A minibinder against a bacterial PilZ domain-containing protein

The starting design is a 75-residue helical minibinder that lays its first helix across the strands and neighbouring loops of its target, a bacterial PilZ domain-containing protein. Every structure and binding outcome here comes from prediction, and none has been measured.

Target sequence: MNLFSRERRRKERRQRMATVVFTVQSGRDPSRVSSPVTGVVRDLSTLGMSVITPKIAPDGIHVMYDTLMTTRNRVDATVFVEGDPPVHVTGRVVWFRGAEEPKGSYVFGMQFDQPTAEFEEGLNLK

Starting binder sequence: QIDEQKLYFKLLNLVSIIDLLEERGVDKKVINEAERIFEKAVKAYKEGKLKEVEKLIEQVKEVLKDYAKEFLPYV

Folding the sequences together gives this model.
């Protein structure tokens, strides 16, 4: 079996761009919902995604936890993959870090509440 | 030079890891020990004892090292 042939075929897939618009809901006070933030999807699967975002705490609501570190916040997001219909997902952020580019931005990884079949193929994202 | 915000971010990631491991059914003794040390780290952080926070974070990572390898790079 020629592993390079399989790898080359996967690399021939058209790269598609994906963006996301998300809000953060405070788990401690569900009536607190942030303004929407536009980010870039880095990685995408049926189980979750990672997102590059200009803001990690929109309207003071951190994507992961409240300021007391007691209650997870929730992310409600619409994912836009080039050429596909928008897909709505909800979930929780399980890690984050500072991003190298753009400077001053962040990356977070989130788990979806339910597997999202629309993302079964995975994507070569830019 | 100890960066207070960097330690706060590590504490956020660490509590997320502990939460996830508990949900996955990791041994309760491991979870309880990690939580005990983590709470000390949070208290030290609130008191501004940043060198102590740094040491306590490393102790929690040691407790979790065999259970959380995929997440520990973020701490």
């Amino acid at each position: 079996m020629n592993l390079f042939s399989r790898e080359r075929r996967r690399k021939e897939r058209r790269q598609r761009m994906a963006t996301v618009v998300f809000t953060v809901q405070s788990g401690r006070d569900p009536s607190r919902v942030s303004s929407p933030v536009t980010g870039v999807v880095r990685d995408l699967s049926t189980l979750g995604m990672s997102v590059i975002t200009p803001k990690i705490a929109p309207d003071g609501i951190h994507v992961m936890y409240d300021t007391l570190m007691t209650t997870r916040n929730r992310v409600d997001a619409t994912v836009f993959v080039e050429g596909d219909p928008p897909v709505h997902v909800t979930g929780r952020v399980v890690w984050f870090r500072g991003a190298e580019e753009p400077k001053g931005s962040y990356v977070f990884g989130m788990q979806f509440d339910q597997p999202t079949a629309e993302f079964e193929e995975g994507l070569n994202l830019k | 030079q100890i960066d207070e915000q960097k330690l706060y971010f590590k504490l956020l990631n660490l509590v997320s890891i502990i939460d996830l491991l508990e949900e996955r059914g990791v041994d309760k003794k491991v979870i309880n020990e990690a939580e005990r040390i983590f709470e000390k780290a949070v208290k030290a952080y609130k008191e501004g004892k940043l060198k102590e926070v740094e040491k306590l974070i490393e102790q929690v990572k040691e407790v979790l090292k065999d259970y959380a390898k995929e997440f520990l790079p973020y701490v």

Along that helix, binder Y8 and L11 rest on target M69, and binder F9 on target F96 and Y106. Binder L12 sits between loop and strand, while binder V15 leans on target Y65. Binder N13, S16 and D19 supply hydrogen bonds, binder L20 meets target V94, and binder E23 forms a salt bridge with target R92. From a loop near the binder's end, Y74 also reaches the strands. Each design is made from, and compared with, the best one so far, which we call the parent sequence.

We begin with L20→R, and predicted affinity decreases sharply. The leucine lies against target V94, whereas the arginine variant has no reliable placement on the target. A greasy valine is probably a poor partner for a long, charged side chain.

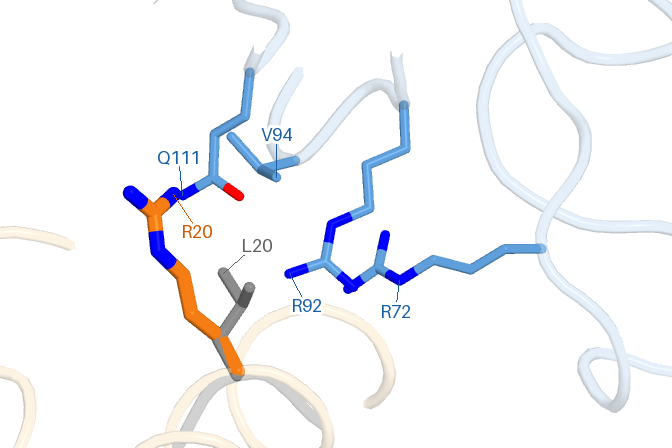
L20→R is laid onto the earlier pose, with the old side chain gray, the new one orange, and target R72, R92, V94 and Q111 blue. The close-ups each come from a single predicted structure, whose polar contacts are dashed; the description keeps to bonds found in a majority of the models.

D19→W brings a large decrease in predicted affinity. The aspartate on the first helix hydrogen-bonds to target Y65, and with tryptophan no convincing complex emerges. The indole cannot accept that bond as a carboxylate does, and its bulk may also crowd the target's loop.

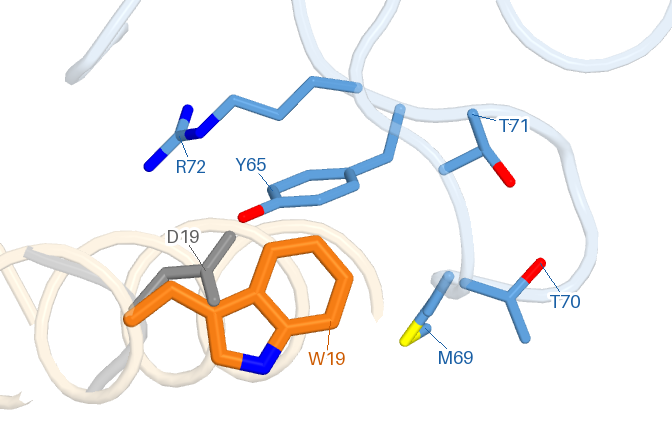
D19→W is overlaid on the earlier pose near target Y65, M69 and R72.

With N13→M, predicted affinity decreases steeply. Binder N13 touches target F96 and hydrogen-bonds to its backbone, while the methionine variant cannot be placed with confidence. An exposed strand backbone needs a polar partner, which likely explains why a hydrophobic chain cannot stand in for the amide.

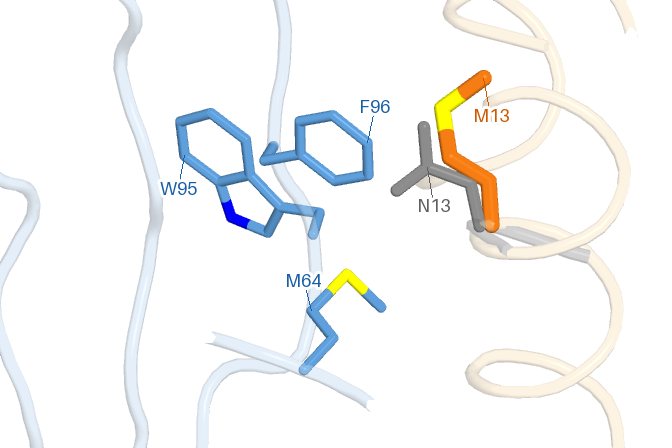
N13→M is overlaid on the earlier pose beside target M64, W95 and F96.

Next comes S16→A + Y74→L, for which predicted affinity decreases greatly. Binder S16 hydrogen-bonds to target R72 and the backbone of target V94, and binder Y74 lies against target W95 and R97. With both the serine hydroxyl and the aromatic ring gone, the binding position becomes uncertain, and we cannot divide the blame.

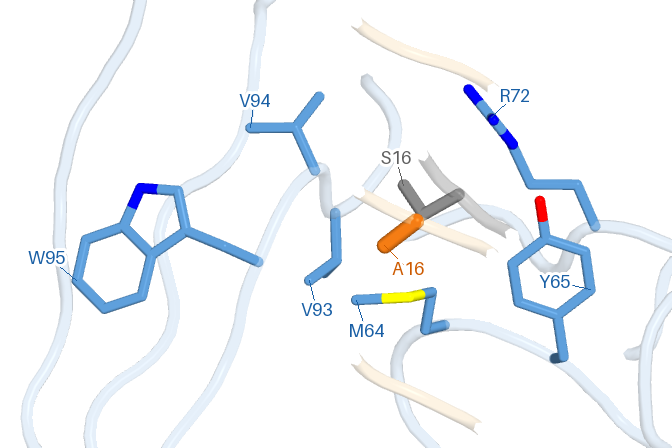
S16→A is shown among target Y65, R72, V94 and W95.

For L20→H, the decrease in predicted affinity is large. Leucine's contact with target V94 gives way to an unresolved binding mode. Histidine and arginine differ in shape but are both polar, which suggests that this spot prefers an aliphatic side chain.

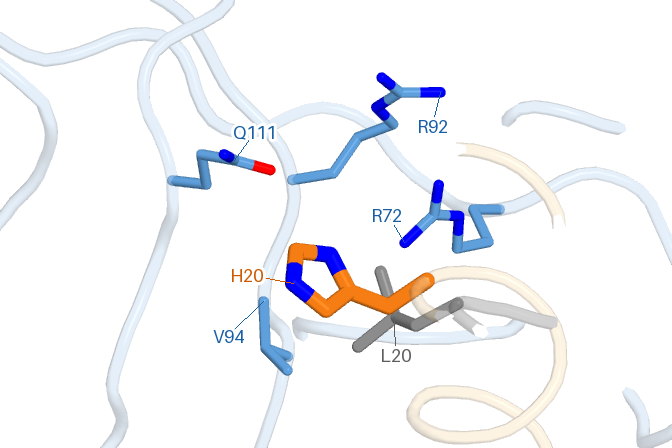
L20→H appears with target R72, R92, V94 and Q111.

Y8→T + S16→L decreases predicted affinity severely. No dependable pose remains. Threonine may be too short to reach target M69 as binder Y8 does, and leucine puts hydrocarbon where binder S16 bonds to target R72 and V94. Either change could be responsible.

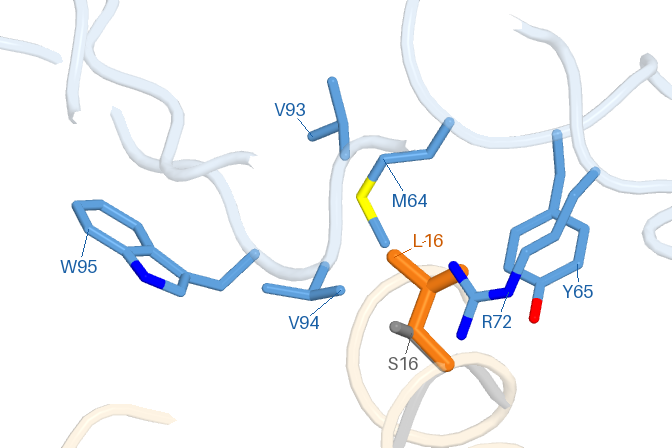
S16→L is overlaid on the earlier pose among target Y65, R72 and V94.

When the edit is Y74→E, predicted affinity decreases. The glutamate still touches target W95, and replaces tyrosine's packing against target R97 with salt bridges to target R97 and R42. Elsewhere, binder S16 gains contact with target M64, and binder L12 loses target H62. Exposed salt bridges compete with water, so they may not repay the loss of a broad aromatic face.

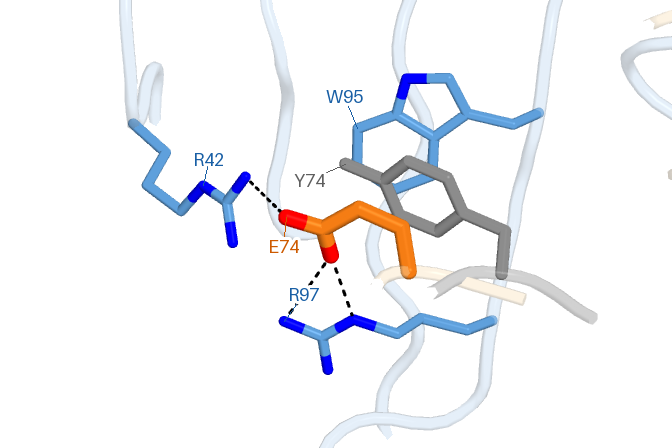
Y74→E is shown with target R42, W95 and R97, the old binder laid onto the new pose.

With F9→M + K69→P, predicted affinity increases. Binder M9 keeps the contact with target F96 and trades target Y106 for R97. Binder Y8, L11 and L12 all pick up target L68, while L12 leaves target M69. Binder position 69, in a loop, has no lasting contact as either lysine or proline. Flexible methionine may let the helix settle differently, or proline may stiffen its loop, but the two are not tested apart. Both edits enter the parent sequence.

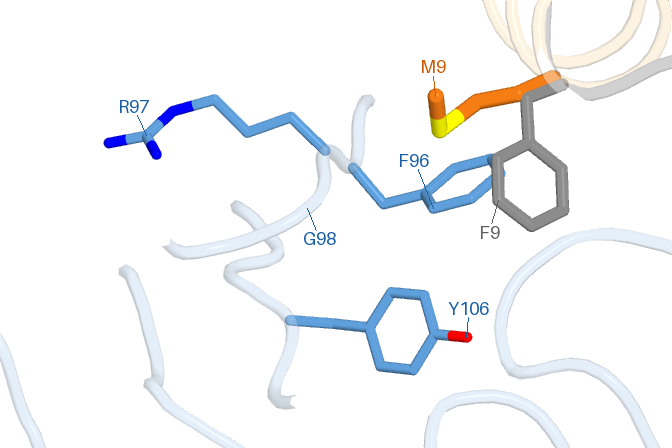
F9→M is shown beside target F96, R97, G98 and Y106.

V15→L increases predicted affinity. Valine touches only target Y65, whereas leucine holds that contact and extends to target L68. The longer side chain plausibly covers more of this hydrophobic loop, and leucine generally suits a helix better than valine does. The edit is carried forward.

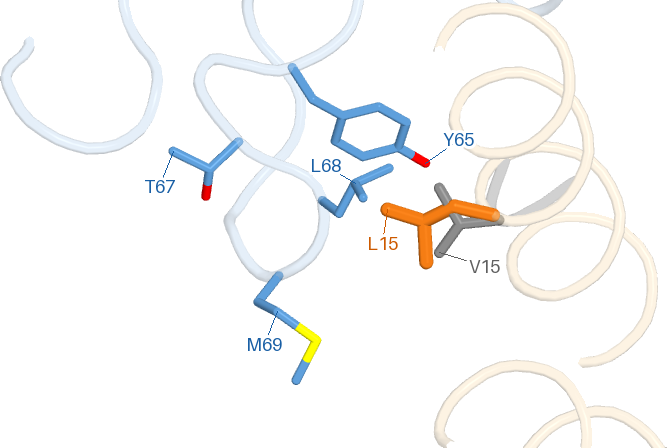
V15→L appears against target Y65, T67, L68 and M69.

One helical turn away comes L11→I, and predicted affinity increases. Binder residue 11 switches from target L68 to M69, and binder Y8 and L12 make the same switch. Binder S16 gains packing against target V94, while binder N13 loses its packing against target F96. Since isoleucine merely rearranges leucine's atoms, the benefit probably comes from shape and a small reseating of the helix. I11 joins the parent sequence.

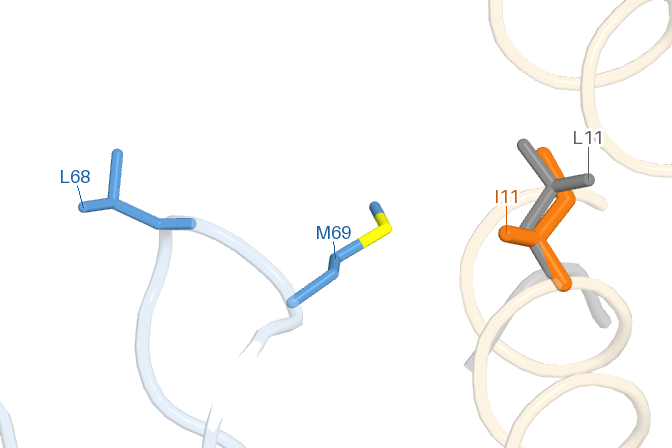
L11→I is shown with target L68 and M69.

Under S16→N, predicted affinity decreases sharply. In the parent sequence, the serine nestles against target Y65 and V94, bonds through its backbone to target Y65 and R72, and through its hydroxyl to target R72 and the V94 backbone. Asparagine yields no trustworthy pose. Polarity alone seems insufficient here, and the site probably needs serine's small size too.

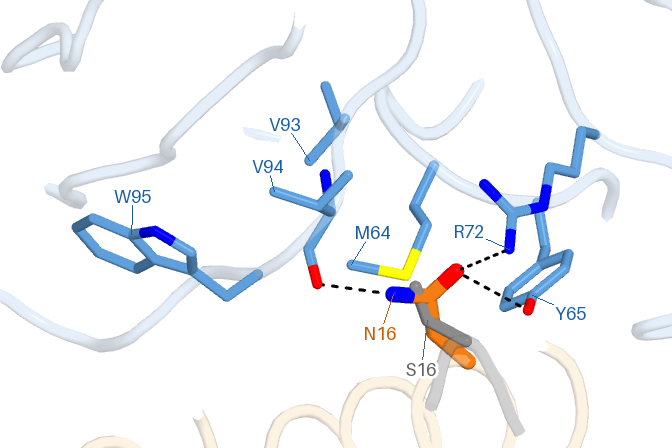
S16→N is shown among target M64, Y65, R72 and V94.

The pair S16→N + D19→E gives a large decrease in predicted affinity. Neither the serine's network nor binder D19's bond to target Y65 can be followed into the variant, whose placement is uncertain. Lengthening the acid does not rescue the asparagine, though this says little about glutamate alone.

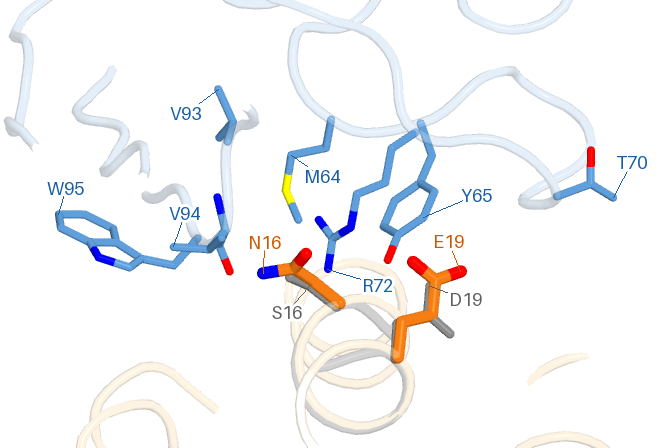
S16→N + D19→E is overlaid on the earlier pose near target Y65, T70, R72 and V94.

With L12→F + D19→Y, predicted affinity decreases greatly. Binder L12 fits among target H62, Y65, M69 and F96, and binder D19 bonds to that same Y65. With rings at both positions, the binder finds no well-defined seat, perhaps because they crowd the target's loop.

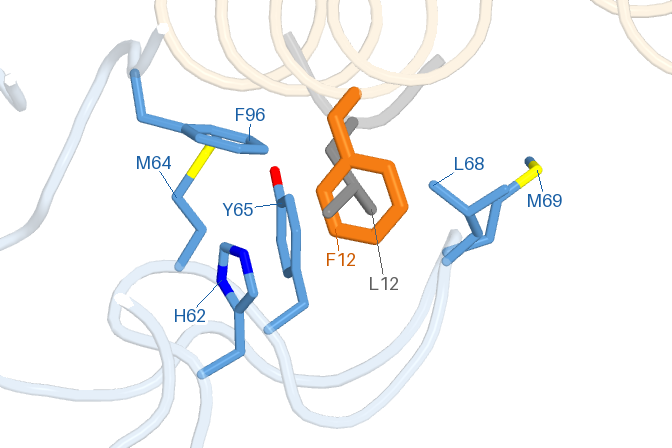
L12→F appears among target H62, Y65, M69 and F96.

D19→V + Y74→R decreases predicted affinity steeply. The complex is too uncertain to read new contacts from. Valine cannot make the aspartate's hydrogen bond to target Y65, and arginine brings positive charge to where the tyrosine lies on target W95 and R97. Both are plausible costs.

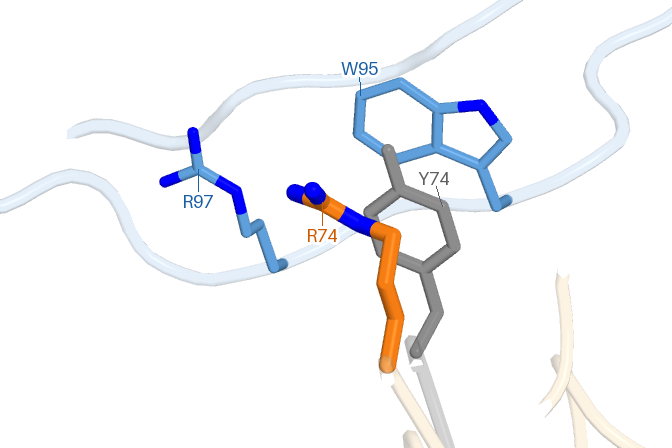
Y74→R is overlaid on the earlier pose beside target W95 and R97.

For L15→Y + Y74→F, predicted affinity decreases by a wide margin. Binder L15 by now rests on target Y65 and M69; tyrosine keeps Y65 but exchanges the M69 packing for a bond to its backbone. Binder F74 retains target W95 and loses R97. Binder Y8 and I11 also let go of target M69, and binder M9 of target R97, although binder D19 gains a salt bridge to target R72. The new polar contacts apparently do not make up for the lost packing.

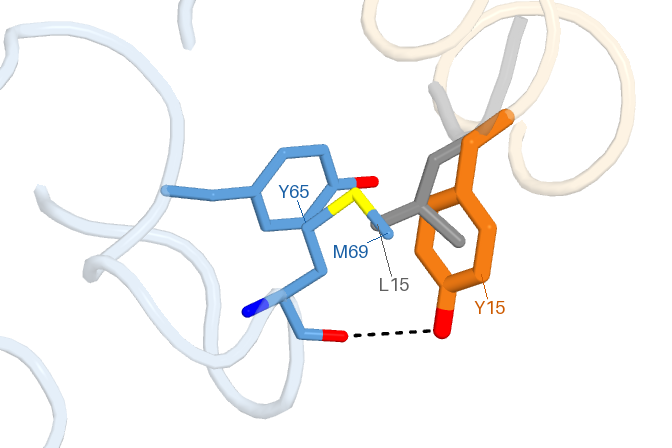
L15→Y is shown with target Y65 and M69.

Q5→H + L15→Y produces a large decrease in predicted affinity. Binder Q5 has no regular partner, and histidine only grazes target Y106. Binder Y15 touches target Y65 and M69 and again bonds to the M69 backbone. The salt bridge from binder D19 to target R72 reappears, and binder N13 and F71 gain target F96 and V94, respectively. However, binder Y8 loses target M69, and binder S16 loses its backbone bond to target Y65 and its packing against V94. The tyrosine shared by these two designs is the likely culprit, perhaps because it displaces the helix.

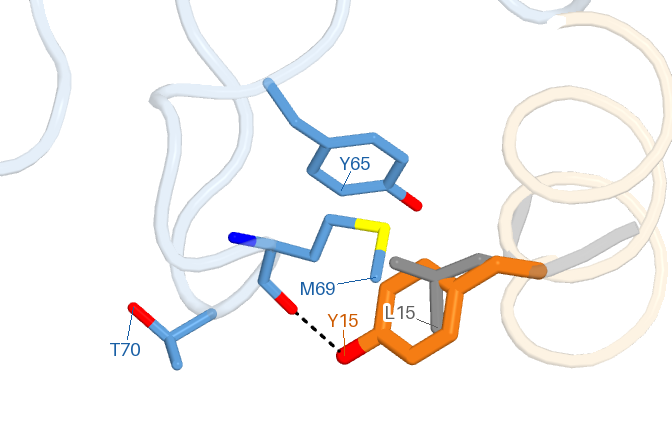
L15→Y appears beside target Y65, M69 and T70.

Now take L12→F alone: predicted affinity decreases. The ring keeps target H62, Y65 and F96 and adds M64 and L68, but gives up target M69, as do binder Y8, I11 and L15. A larger residue can thus gain contacts at its neighbours' expense. The decrease is milder than with L12→F + D19→Y, suggesting that D19→Y carries a cost of its own.

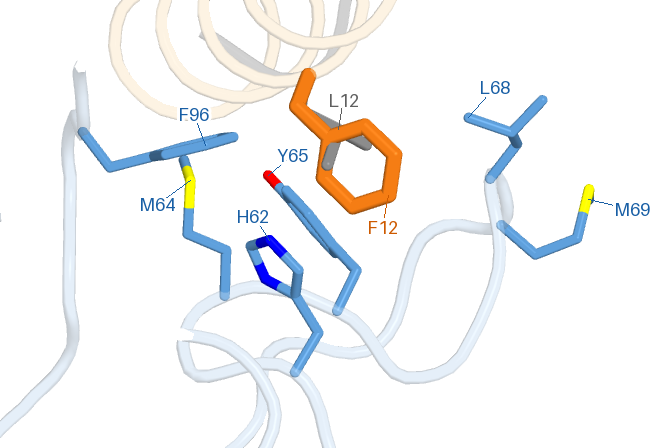
L12→F is shown among target H62, M64, Y65, L68, M69 and F96.

With V63→I + F71→Y, predicted affinity increases. Binder residue 71, in a loop, still lies against target W95, and its new hydroxyl hydrogen-bonds to target Q111. Binder residue 63, in the third helix, has no persistent target contact before or after. Adding a bond while preserving packing is an appealing explanation, although isoleucine could contribute within the binder's fold. Both edits pass into the parent sequence.

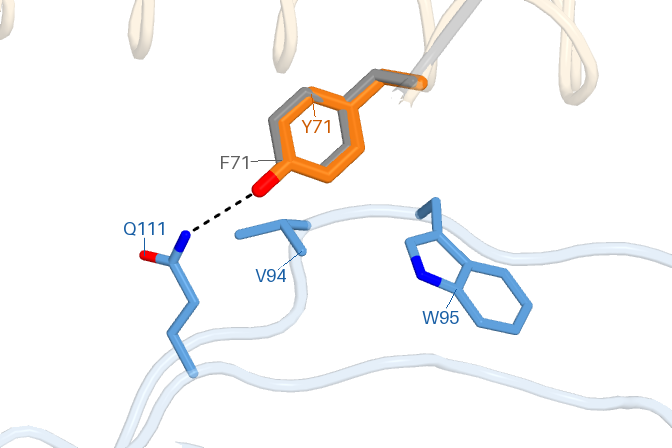
F71→Y is shown with target V94, W95 and Q111.

Q5→E + V53→A leaves predicted affinity essentially unchanged. Neither binder position, on the first and third helices respectively, engages the target consistently before or after, and binder N13 merely shifts its packing from target W95 to F96. The parent sequence stays as it is.

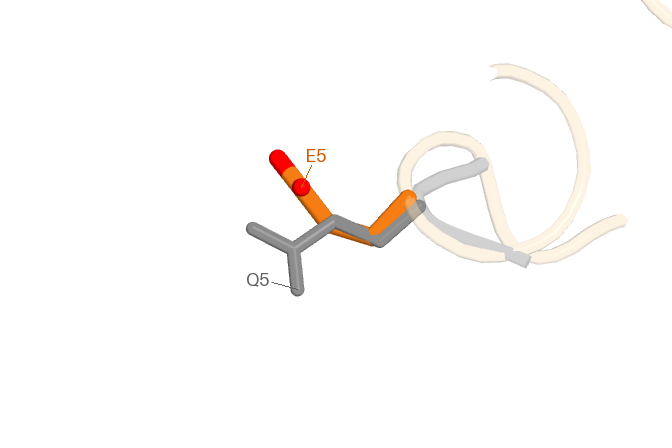
Q5→E is shown with no target residue near enough to draw.

The best design overall therefore carries F9→M + L11→I + V15→L + V63→I + K69→P + F71→Y. Its predicted affinity is far higher than that of the starting design, and its interface is modelled with confidence.

Final binder sequence: QIDEQKLYMKILNLLSIIDLLEERGVDKKVINEAERIFEKAVKAYKEGKLKEVEKLIEQVKEILKDYAPEYLPYV

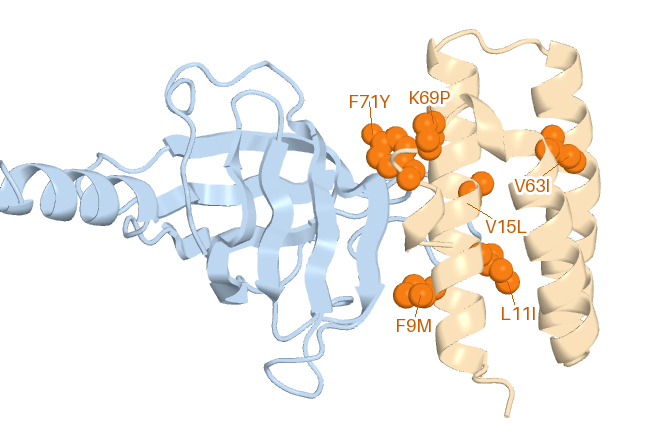
The whole final complex has the target in pale blue and the binder in pale orange, with side chains that differ from the start as orange spheres.

So what does this target want? The predictions favor a helix with a closely fitted hydrophobic face: binder Y8, I11, L12 and L15 gathered around target M69, the two leucines also against target Y65, and binder M9 on target F96 and R97. Beside that face they favor precise polar groups, with binder N13 bonding to the target F96 backbone, a small S16 to target R72 and the V94 backbone, and binder D19 to target Y65. An aliphatic L20 on the binder covers target V94, and binder E23, never varied, pairs with target R92. Binder tyrosines 71 and 74 both rest on target W95, reaching target Q111 and R97 respectively.

The predictions argue against aromatic bulk at binder positions 12, 15 and 19, polar residues at 20, and replacing N13, S16 or Y74, though some of that evidence comes from paired edits. They favor modest changes of shape, and new hydrogen bonds only where the existing packing survives.